Engineer: The chemical problem here is a mixed surface: acidic side chains sit beside greasy ones, with polar groups and exposed backbone between them. A small binder must satisfy all of these at once. The target is the molybdenum ABC transporter substrate-binding protein from Halobacteria, and the binder is a 64-residue minibinder.
Target sequence: MNLTRRDLLVGMGTTTVAGGIGTAVYGGVAHDGAQKPSALVAGSLLSVASGVPGASVEAHGSVAARQLVRDGLRDPDAVALADPRLFEGIATEVTAFATNALVVAYNPDSAHEAAIRSDWARAVQRSAVAVGRTDPAVDPLGYRTVMALRLAADEESLDADRALAESRILPETDLANVLERGDLDAAFVYRSMAVERDLPYVSLPDRIDFSAPAAADSYARASYDLGDRTVRGTPIRYAATALTDAGRDWVERLTGGRERLREAGFGVPESYPAPSGVGRLRNVSMDT
Starting binder: MTELEVEIKKRIIPQVILDSINQGMSKEEIKKEGKKMAQMFKDRPELTKEQKEQLEEFIEEKMR

The predicted pose of the binder on its target:
């Protein structure tokens, strides 16, 4: 599908294709045949997506990535997000391809390591324990952390507001690095992020970690207001779609790479990859 | 746009800039990117001129 077969790009043989962002900058002709397709992915997918050949990968929190596409500041060939609901306004059909769990990863050299391992809920409330999380306005890891703490507060000796106030907000693309350097003692991350870095972690109860479809009713007791919508707690699902023909092969390689995803610590149910709607969208008008 | 939606969008811009730095984007590319991010709000009638100027100053500071 060469919509613009302009041979005038033939002489460009430059080496660099960094970040994919430069190709989409100015006008929708950025992938005029000479460049790899661009993929815009959740920060938690950066490592596994970068291992899939055939696209230039750029990673941000999924809320931010959605907004970049909606406002026309990115025109990627492929998109993969950590919550299918965030495709609203940019796609109607997507492929669900992976699951995950929320965990508390910790630095094994931390002076607080034993306390975190023995009682994560008490540890994350202490001002002496440096705890990281991502921004709930920017990505699903962030708003899932807020919701998990609220769910935990219903059943544990945990003050969710205190835990949130004691924590530091960091970008999803840097959180594990800061933890590894020892600038944090612990961080709320996905299990896949901890597995990829060989970081130790505490598993959270199934009722709050968004890992178990059977706990969906428990998860739905929590919500987060993103301004233009409210998201409720649901089992974690990753979804991807191609926005152009050029992105189709890469999306198929990503979503069909079951062993790559499992080795990276994602869950891959037997039914995946599977078509998925992007949630409830058919807000029926007043029928007029 | 609600006040909450505006505040959420203001938080997105610095995160995208930080992500881009962490992914190795050059200083010149970051500067261009920051101006494009400010465009998320540029045509929004609900933002005052002062708010737009504050956003531009914030982006410029992050790019030093």
């Amino acid at each position: 599908m060469n919509l613009t077969r302009r041979d005038l790009l033939v002489g460009m043989g430059t080496t660099t294709v960094a970040g994919g962002i430069g190709t989409a900058v100015y006008g929708g002709v950025a992938h005029d045949g000479a460049q790899k397709p661009s993929a815009l992915v959740a920060g938690s997918l950066l490592s596994v997506a970068s291992g899939v050949p055939g696209a230039s990968v750029e990673a941000h929190g999924s809320v931010a990535a959605r907004q970049l596409v909606r406002d026309g500041l990115r025109d990627p060939d492929a998109v993969a997000l950590a919550d299918p609901r965030l495709f609203e306004g940019i796609a109607t059909e997507v492929t669900a391809f992976a699951t995950n769990a929320l965990v508390v990863a910790y630095n094994p050299d931390s002076a607080h390591e034993a306390a975190i391992r023995s009682d994560w809920a008490r540890a994350v409330q202490r001002s002496a324990v440096a705890v990281g999380r991502t921004d709930p306005a920017v990505d699903p890891l962030g708003y899932r952390t807020v919701m998990a703490l609220r769910l935990a507060a219903d059943e544990e000796s945990l003050d969710a507001d205190r835990a949130l106030a004691e924590s530091r907000i960091l970008p999803e693309t840097d959180l594990a690095n800061v933890l590894e350097r020892g600038d944090l003692d612990a961080a709320f991350v996905y299990r896949s992020m901890a597995v990829e870095r060989d970081l130790p972690y505490v598993s959270l109860p199934d009722r709050i970690d968004f890992s178990a479809p059977a706990a969906a009713d428990s998860y739905a007791r929590a919500s987060y207001d993103l301004g233009d919508r409210t998201v409720r707690g649901t089992p974690i699902r990753y979804a991807a779609t191609a926005l152009t023909d050029a992105g189709r092969d890469w999306v198929e390689r990503l979503t069909g790479g079951r062993e790559r995803l499992r080795e990276a610590g994602f869950g891959v149910p037997e039914s995946y990859p599977a078509p998925s709607g992007v949630g409830r969208l058919r807000n029926v008008s007043m029928d007029t | 746009m609600t006040e909450l939606e505006v505040e959420i969008k203001k938080r997105i811009i610095p995160q995208v800039i930080l992500d881009s730095i962490n992914q190795g984007m050059s200083k010149e590319e970051i500067k261009k990117e920051g101006k494009k991010m400010a465009q998320m709000f540029k045509d929004r009638p609900e933002l005052t001129k002062e708010q737009k100027e504050q956003l531009e100053e914030f982006i410029e500071e992050k790019m030093r």

Analyst: Every structure and outcome we discuss is computed by a predictive model, not measured, so real binding remains unknown. In the starting model, two binder helices cover the site. On helix 1, Lys9 and Arg11 form salt bridges with the target's Asp71 and Asp135, Ile12 and Val16 pack on its surface, and Asp19 hydrogen-bonds to its His60 and Thr173. On helix 2, Glu33 pairs with the target's Arg74, while Met37 and Met40 cover its Leu73.

Engineer: Start with helix 1: Glu5→Pro + Arg11→Asn + Asp19→Tyr. What is your best estimate: does this strengthen, weaken or preserve binding to the target?

Analyst: It weakens it, by a large predicted margin, so the starting design remains the current lead. Glu5 had hydrogen-bonded to the backbone of the target's Asp228, Arg11 had paired with Asp135, and Asp19 had bonded to His60 and Thr173. The variant settles into no reliable pose, so its new contacts can't be read. One likely factor is that Asn11 has no charge to offer Asp135, but the three edits can't be separated.

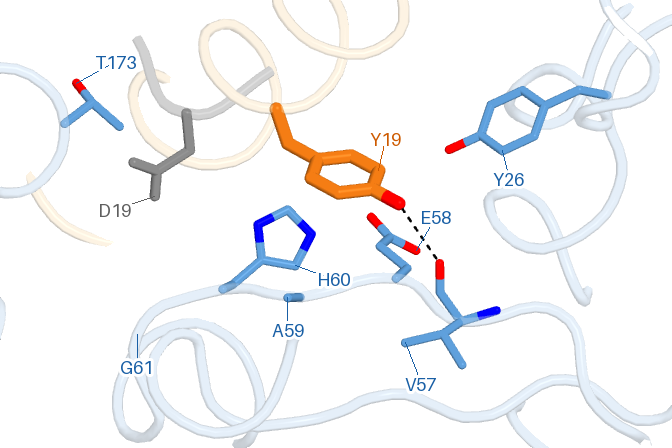
Binder edit Asp19→Tyr, with the old side chain in gray, the new one in orange and target residues, including His60 and Thr173, in blue. Each close-up shows one of several predicted models, with close polar atoms joined by dashes; some don't hold up in repeat predictions, and the text doesn't count them.

Engineer: Now helix 2: Glu33→Tyr + Lys36→Gln + Ala38→Ile. How does that change affinity for the target?

Analyst: It probably raises it, and by a lot. Glu33's salt bridge with the target's Arg74 is gone, but Tyr33 hydrogen-bonds to both Glu58 and Arg74 and packs on Leu68 and Arg74. Gln36 keeps only a trace of Lys36's packing on Leu73, and residue 38 has no steady target contact either way. The gain plausibly comes from Tyr33, which brings an aromatic face and a polar group together, though no variant isolates it. All three edits carry forward into the new lead.

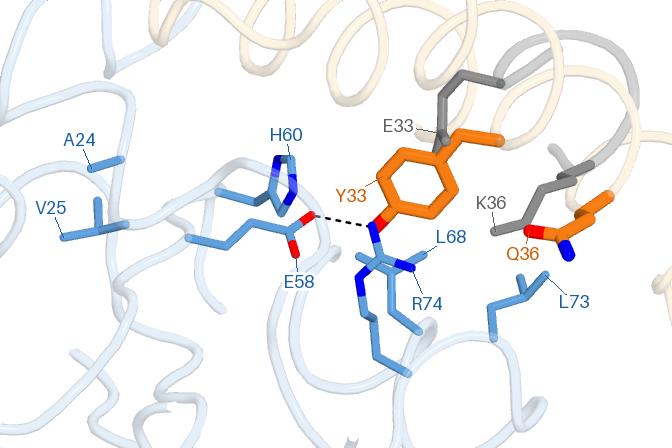
Binder edits Glu33→Tyr and Lys36→Gln, near target residues Glu58, Leu68, Leu73 and Arg74.

Engineer: Next, Asn22→Lys + Gln23→Leu at the end of helix 1, plus Tyr33→Glu on helix 2. I'm curious whether this leaves the target bound more firmly than the current lead does.

Analyst: No, far less firmly, according to the prediction. Asn22 had packed on the target's Asp174. Gln23 had packed on Leu46 and Ala59 and hydrogen-bonded to Ala59's backbone, and Tyr33 had its contacts with Glu58, Leu68 and Arg74. No dependable pose replaces them. Glu33 would bring a negative charge back beside the target's Glu58, a plausible handicap, but the blame can't be divided. The lead stands.

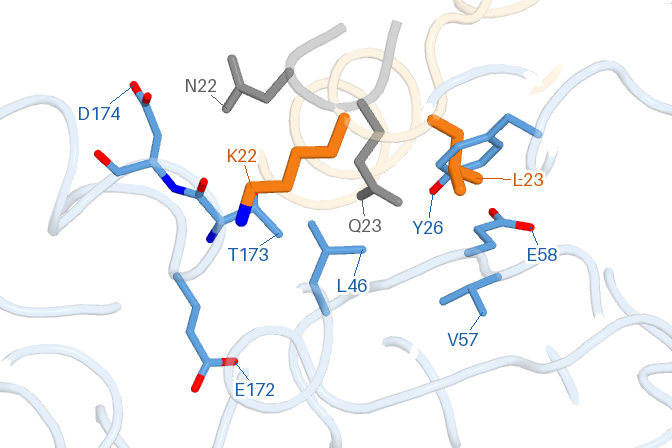
Binder edits Asn22→Lys and Gln23→Leu, laid onto the earlier design's pose, near target residues Leu46, Glu58 and Asp174.

Engineer: Consider the loop between the helices, with one helix 2 position: Gly24→Asn + Met25→Ala + Gln36→Phe. Does that variant still hold onto the target as well as before?

Analyst: No, it is predicted to hold on much less well, and the lead is unchanged. Gly24 had no steady target contact, Met25 packed on the target's Tyr26, and Gln36 only grazed Leu73. Ala25 is too small to cover Tyr26 as Met did, which may contribute. Still, the contacts at stake are modest and the variant's pose is unreliable, so they don't really explain so large a drop.

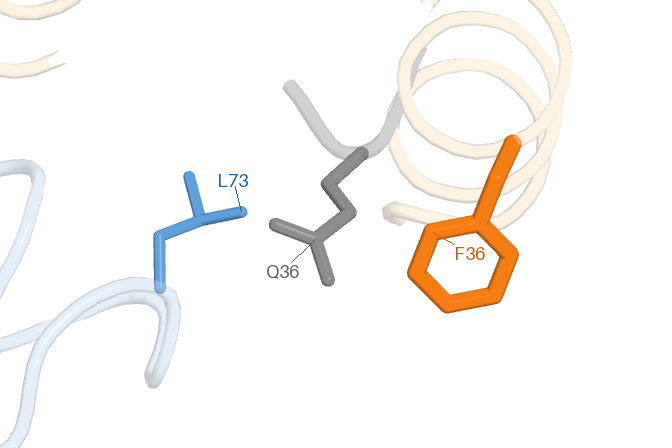
Binder edit Gln36→Phe, laid onto the earlier design's pose, beside target residue Leu73.

Engineer: Back to the charged stretch of helix 1: Lys9→Arg + Arg11→Leu. Is it correct to say that this variant outperforms the current lead in binding the target?

Analyst: Incorrect; it is predicted to underperform, plainly though not drastically. Arg9 keeps the salt bridge with the target's Asp71. Leu11 loses the one with Asp135 and only brushes Ala137 and Val138. The binder also shifts, and Ile8 loses its packing on Ala137 and Leu226. The likeliest reason is that uncharged Leu can't answer Asp135. Neither edit is kept.

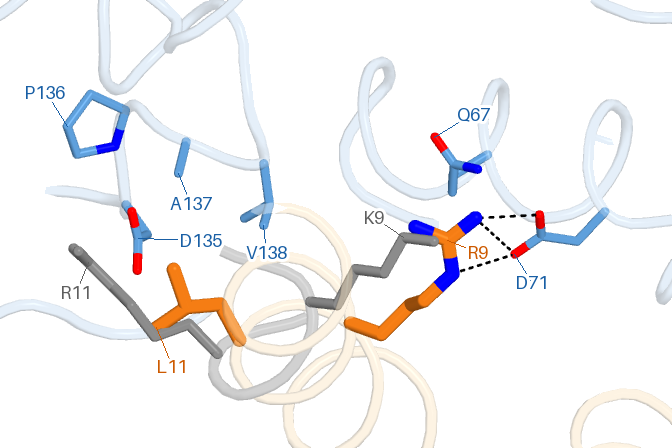
Binder edits Lys9→Arg and Arg11→Leu, near target residues Asp71, Asp135 and Ala137.

Engineer: Two more on helix 1: Ile12→Met + Gln23→Leu. Is binding to the target enhanced by this variant?

Analyst: No, it is essentially unaltered in the prediction, so the lead stays as it is. Met12 packs on the target's Ala64 and Gln67, just as Ile12 did. Leu23 gives up the hydrogen bond to Ala59's backbone but still packs on Leu46, and now on Glu58. Met and Ile are both greasy and of similar bulk, which probably explains the easy exchange at 12. Leu23 is evidently tolerable in this pairing.

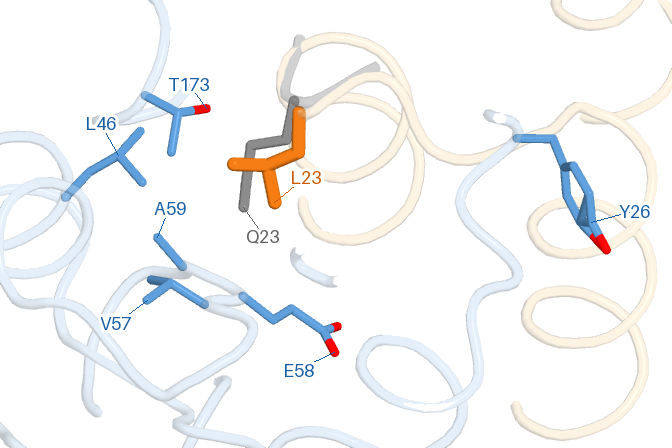
Binder edit Gln23→Leu, near target residues Leu46, Glu58 and Ala59.

Engineer: Staying with position 12: Glu5→Arg + Ile12→Gln. Your best estimate again: stronger, weaker or the same?

Analyst: Weaker, by a large predicted margin, and the lead holds. In the lead, Glu5 only skims the target's Gly227 and Asp228, while Ile12 packs on Ala64 and Gln67. The variant has no trustworthy pose. Gln12 puts a polar group where greasy side chains had served, a reasonable suspect, although Arg5 changed alongside it.

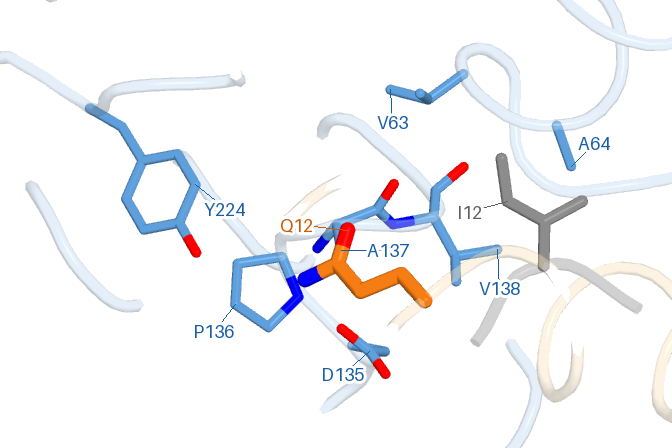
Binder edit Ile12→Gln, laid onto the earlier design's pose, near target residues Ala64, Asp135 and Ala137.

Engineer: One edit in each segment: Val16→Ala on helix 1, Met25→Tyr in the loop and Tyr33→Asn on helix 2. How does the trio change affinity for the target?

Analyst: It probably lowers it severely, so nothing is carried forward. Val16 had packed on the target's His60 and Leu68, Met25 on Tyr26, and Tyr33 had bonded to Glu58 and Arg74 while packing on Leu68. With no reliable pose, the replacements can't be judged one by one. Ala16 and Asn33 both offer less greasy surface to Leu68, which may be part of the loss.

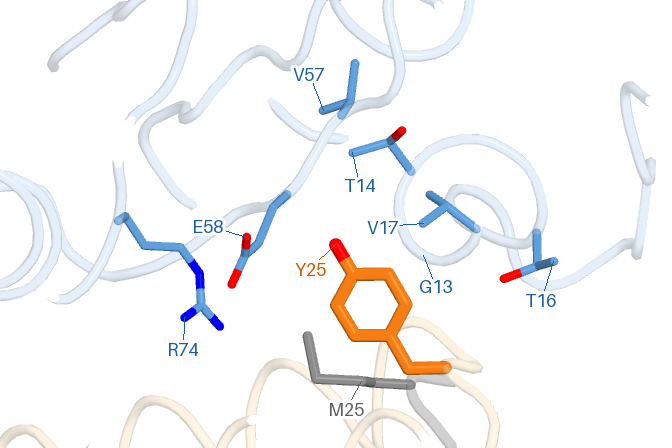
Binder edit Met25→Tyr, near target residues Thr14, Glu58 and Arg74.

Engineer: Now the edges of the binder: Glu29→Phe early in helix 2 + Lys42→Trp in a loop beyond it. Does this leave the target bound more firmly than the current lead does?

Analyst: No, less firmly, by a plain predicted margin, and the lead is kept. Glu29 had barely met the target's Gly27, and Phe29 barely meets Arg74. Residue 42 has no steady target contact before or after. Met25 even gains packing on Glu58. These contacts don't explain the decline; they show only that two large aromatics bought little at the interface.

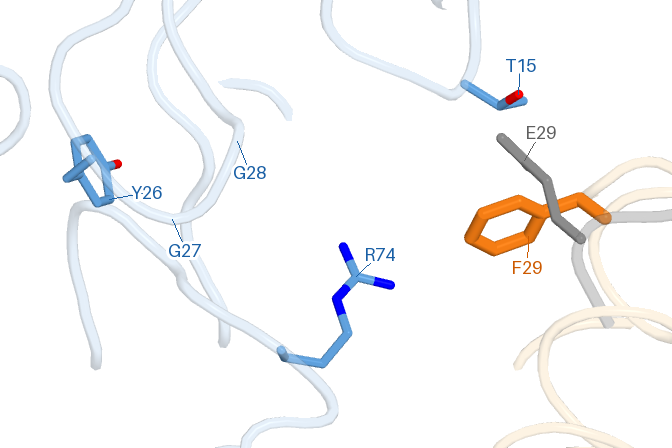
Binder edit Glu29→Phe, near target residues Gly27 and Arg74.

Engineer: Two smaller changes on helix 1: Ile12→Ala + Asp19→Asn. Does the variant still hold onto the target as well as before?

Analyst: No, it is predicted to hold on far less well, and both edits are dropped. Ile12 had covered the target's Ala64 and Gln67, and Asp19 had bonded to His60 and Thr173. No firm pose emerges. Asn19 is close to Asp in size but lacks its charge, while Ala12 is much smaller than Ile. Either could matter, and the pair doesn't say which.

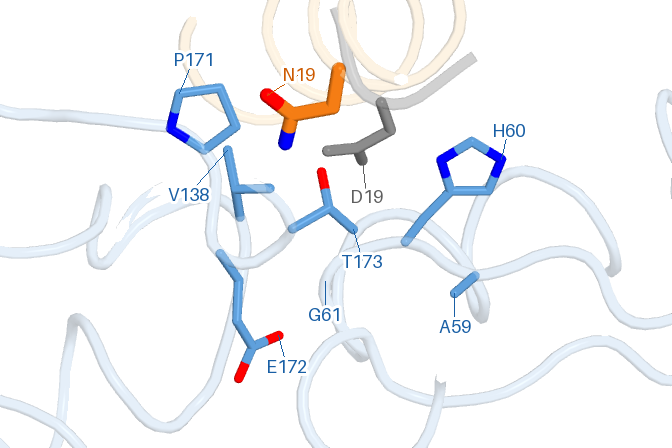
Binder edit Asp19→Asn, laid onto the earlier design's pose, near target residues His60 and Thr173.

Engineer: Then the start of helix 1, with position 19 again: Leu4→Pro + Glu5→Tyr + Asp19→Leu. Is it correct that this variant outperforms the current lead?

Analyst: Incorrect; it is predicted to underperform badly, and the lead remains. Leu4 had packed on the target's Asp225 and Gly227, but Pro4 and Tyr5 make no steady contact. Leu19 still packs on His60 but loses both hydrogen bonds, as expected of a side chain with no polar group. The binder shifts too: Ile8 loses Ala137 and Leu226, while Lys9 gains a hydrogen bond to Gln67. The three effects remain entangled.

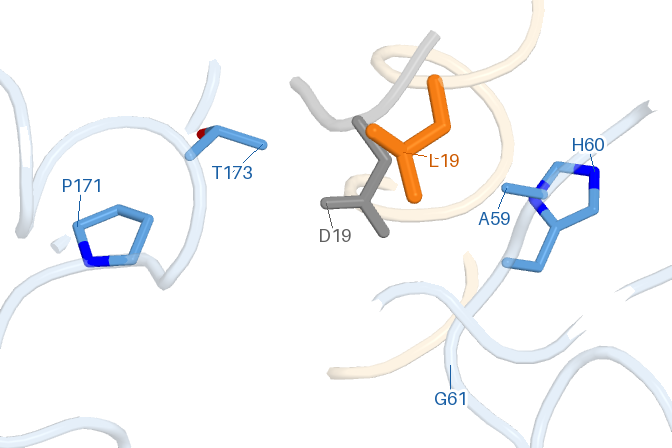
Binder edit Asp19→Leu, near target residues His60 and Thr173.

Engineer: Position 4 once more, paired with helix 2: Leu4→Lys + Gly34→Ala. Is binding to the target enhanced?

Analyst: Yes, enhanced, and by a large predicted margin. Yet the contacts don't show why: Lys4 keeps the packing on the target's Gly227 but loses that on Asp225, and residue 34 has no steady target contact before or after. A positive charge may suit the acidic neighborhood of Asp225 and Asp228, but no salt bridge appears, and Ala34 could equally be responsible. Both edits join the lead.

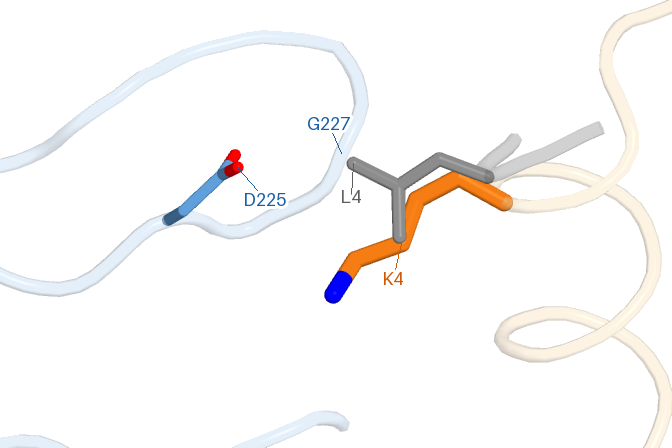
Binder edit Leu4→Lys, near target residues Asp225 and Gly227.

Engineer: From that lead, two edits early in helix 2: Glu29→Ile + Lys31→Ile. Stronger, weaker or preserved?

Analyst: Weaker, by a large predicted margin, so neither is adopted. Glu29 had just touched the target's Thr14, Lys31 had touched nothing steadily, and neither Ile finds a contact. The binder shifts, though, and Tyr33 loses its hydrogen bonds to Glu58 and Arg74 and its packing on Leu68. Swapping two charged side chains for greasy ones that the target doesn't cover is a plausible cause.

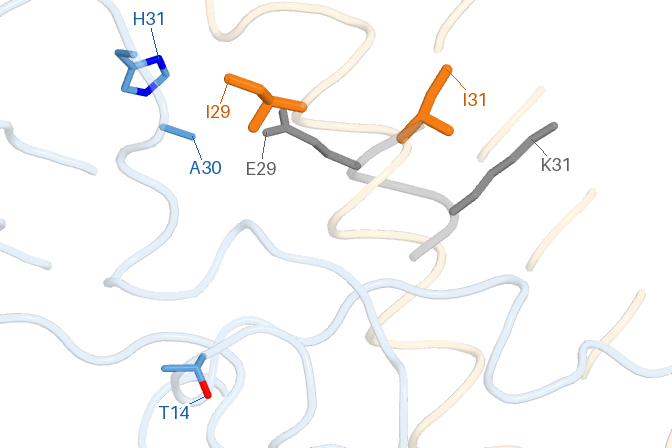
Binder edits Glu29→Ile and Lys31→Ile, near target residues Thr14, Ala30 and His31.

Engineer: And three positions across both helices: Arg11→Asn + Val16→Leu + Met37→Trp. How does that change affinity?

Analyst: It probably lowers it sharply, leaving the lead in place. Asn11 loses the salt bridge with the target's Asp135 and only skims that area. Leu16 still packs on His60 and Leu68, while Trp37 keeps Leu73 but loses Leu68. The pose shifts, costing Asp19's packing on Thr173, Asn22's hydrogen bond to Thr173 and Tyr33's to Glu58. The missing charge at 11 is a likely contributor, not a proven one.

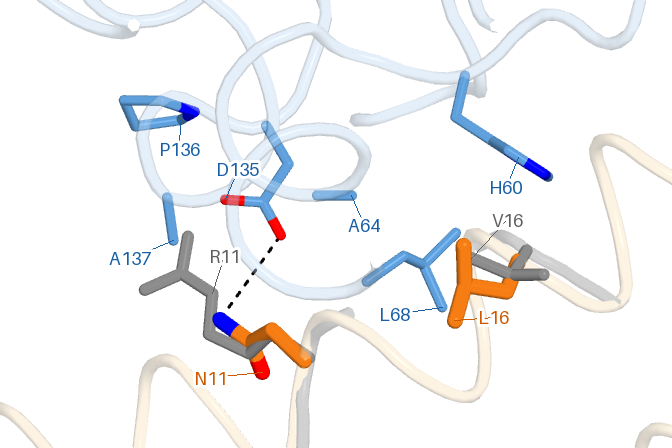
Binder edits Arg11→Asn and Val16→Leu, near target residues His60, Leu68 and Asp135.

Engineer: Which design finishes as the overall best?

Analyst: The one carrying Leu4→Lys, Glu33→Tyr, Gly34→Ala, Lys36→Gln and Ala38→Ile, predicted to bind far better than the starting design.
Final design: MTEKEVEIKKRIIPQVILDSINQGMSKEEIKKYAKQMIQMFKDRPELTKEQKEQLEEFIEEKMR

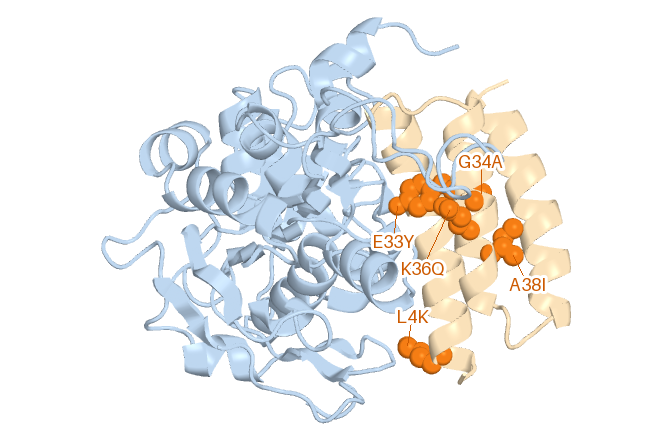
The whole final complex, with the target in pale blue, the binder in pale orange and the side chains that differ from the start as orange spheres.

Engineer: So what does this target want from a binder?

Analyst: The predictions favor a positive charge at binder positions 9 and 11, facing the target's Asp71 and Asp135. Arg can stand in for Lys at 9 without losing the salt bridge, whereas every variant lacking Arg11 fares worse. They favor Asp at 19, reaching His60 and Thr173; Tyr, Asn and Leu all appear in losing variants. Position 12 wants a greasy side chain of some bulk: Ile or Met, rather than Ala or Gln. Val16 and Met37 are best left alone, and Tyr33 looks better than Glu or Asn against Glu58, Leu68 and Arg74. Gln23 can become Leu at little cost, at least alongside Met12. Lys4 belongs to the best design, though its benefit isn't separated from Ala34's. What to avoid is greasy bulk at position 29, where the target offers little to cover it. Most of these edits were tested in company, so each lesson is a strong hint, not a proof.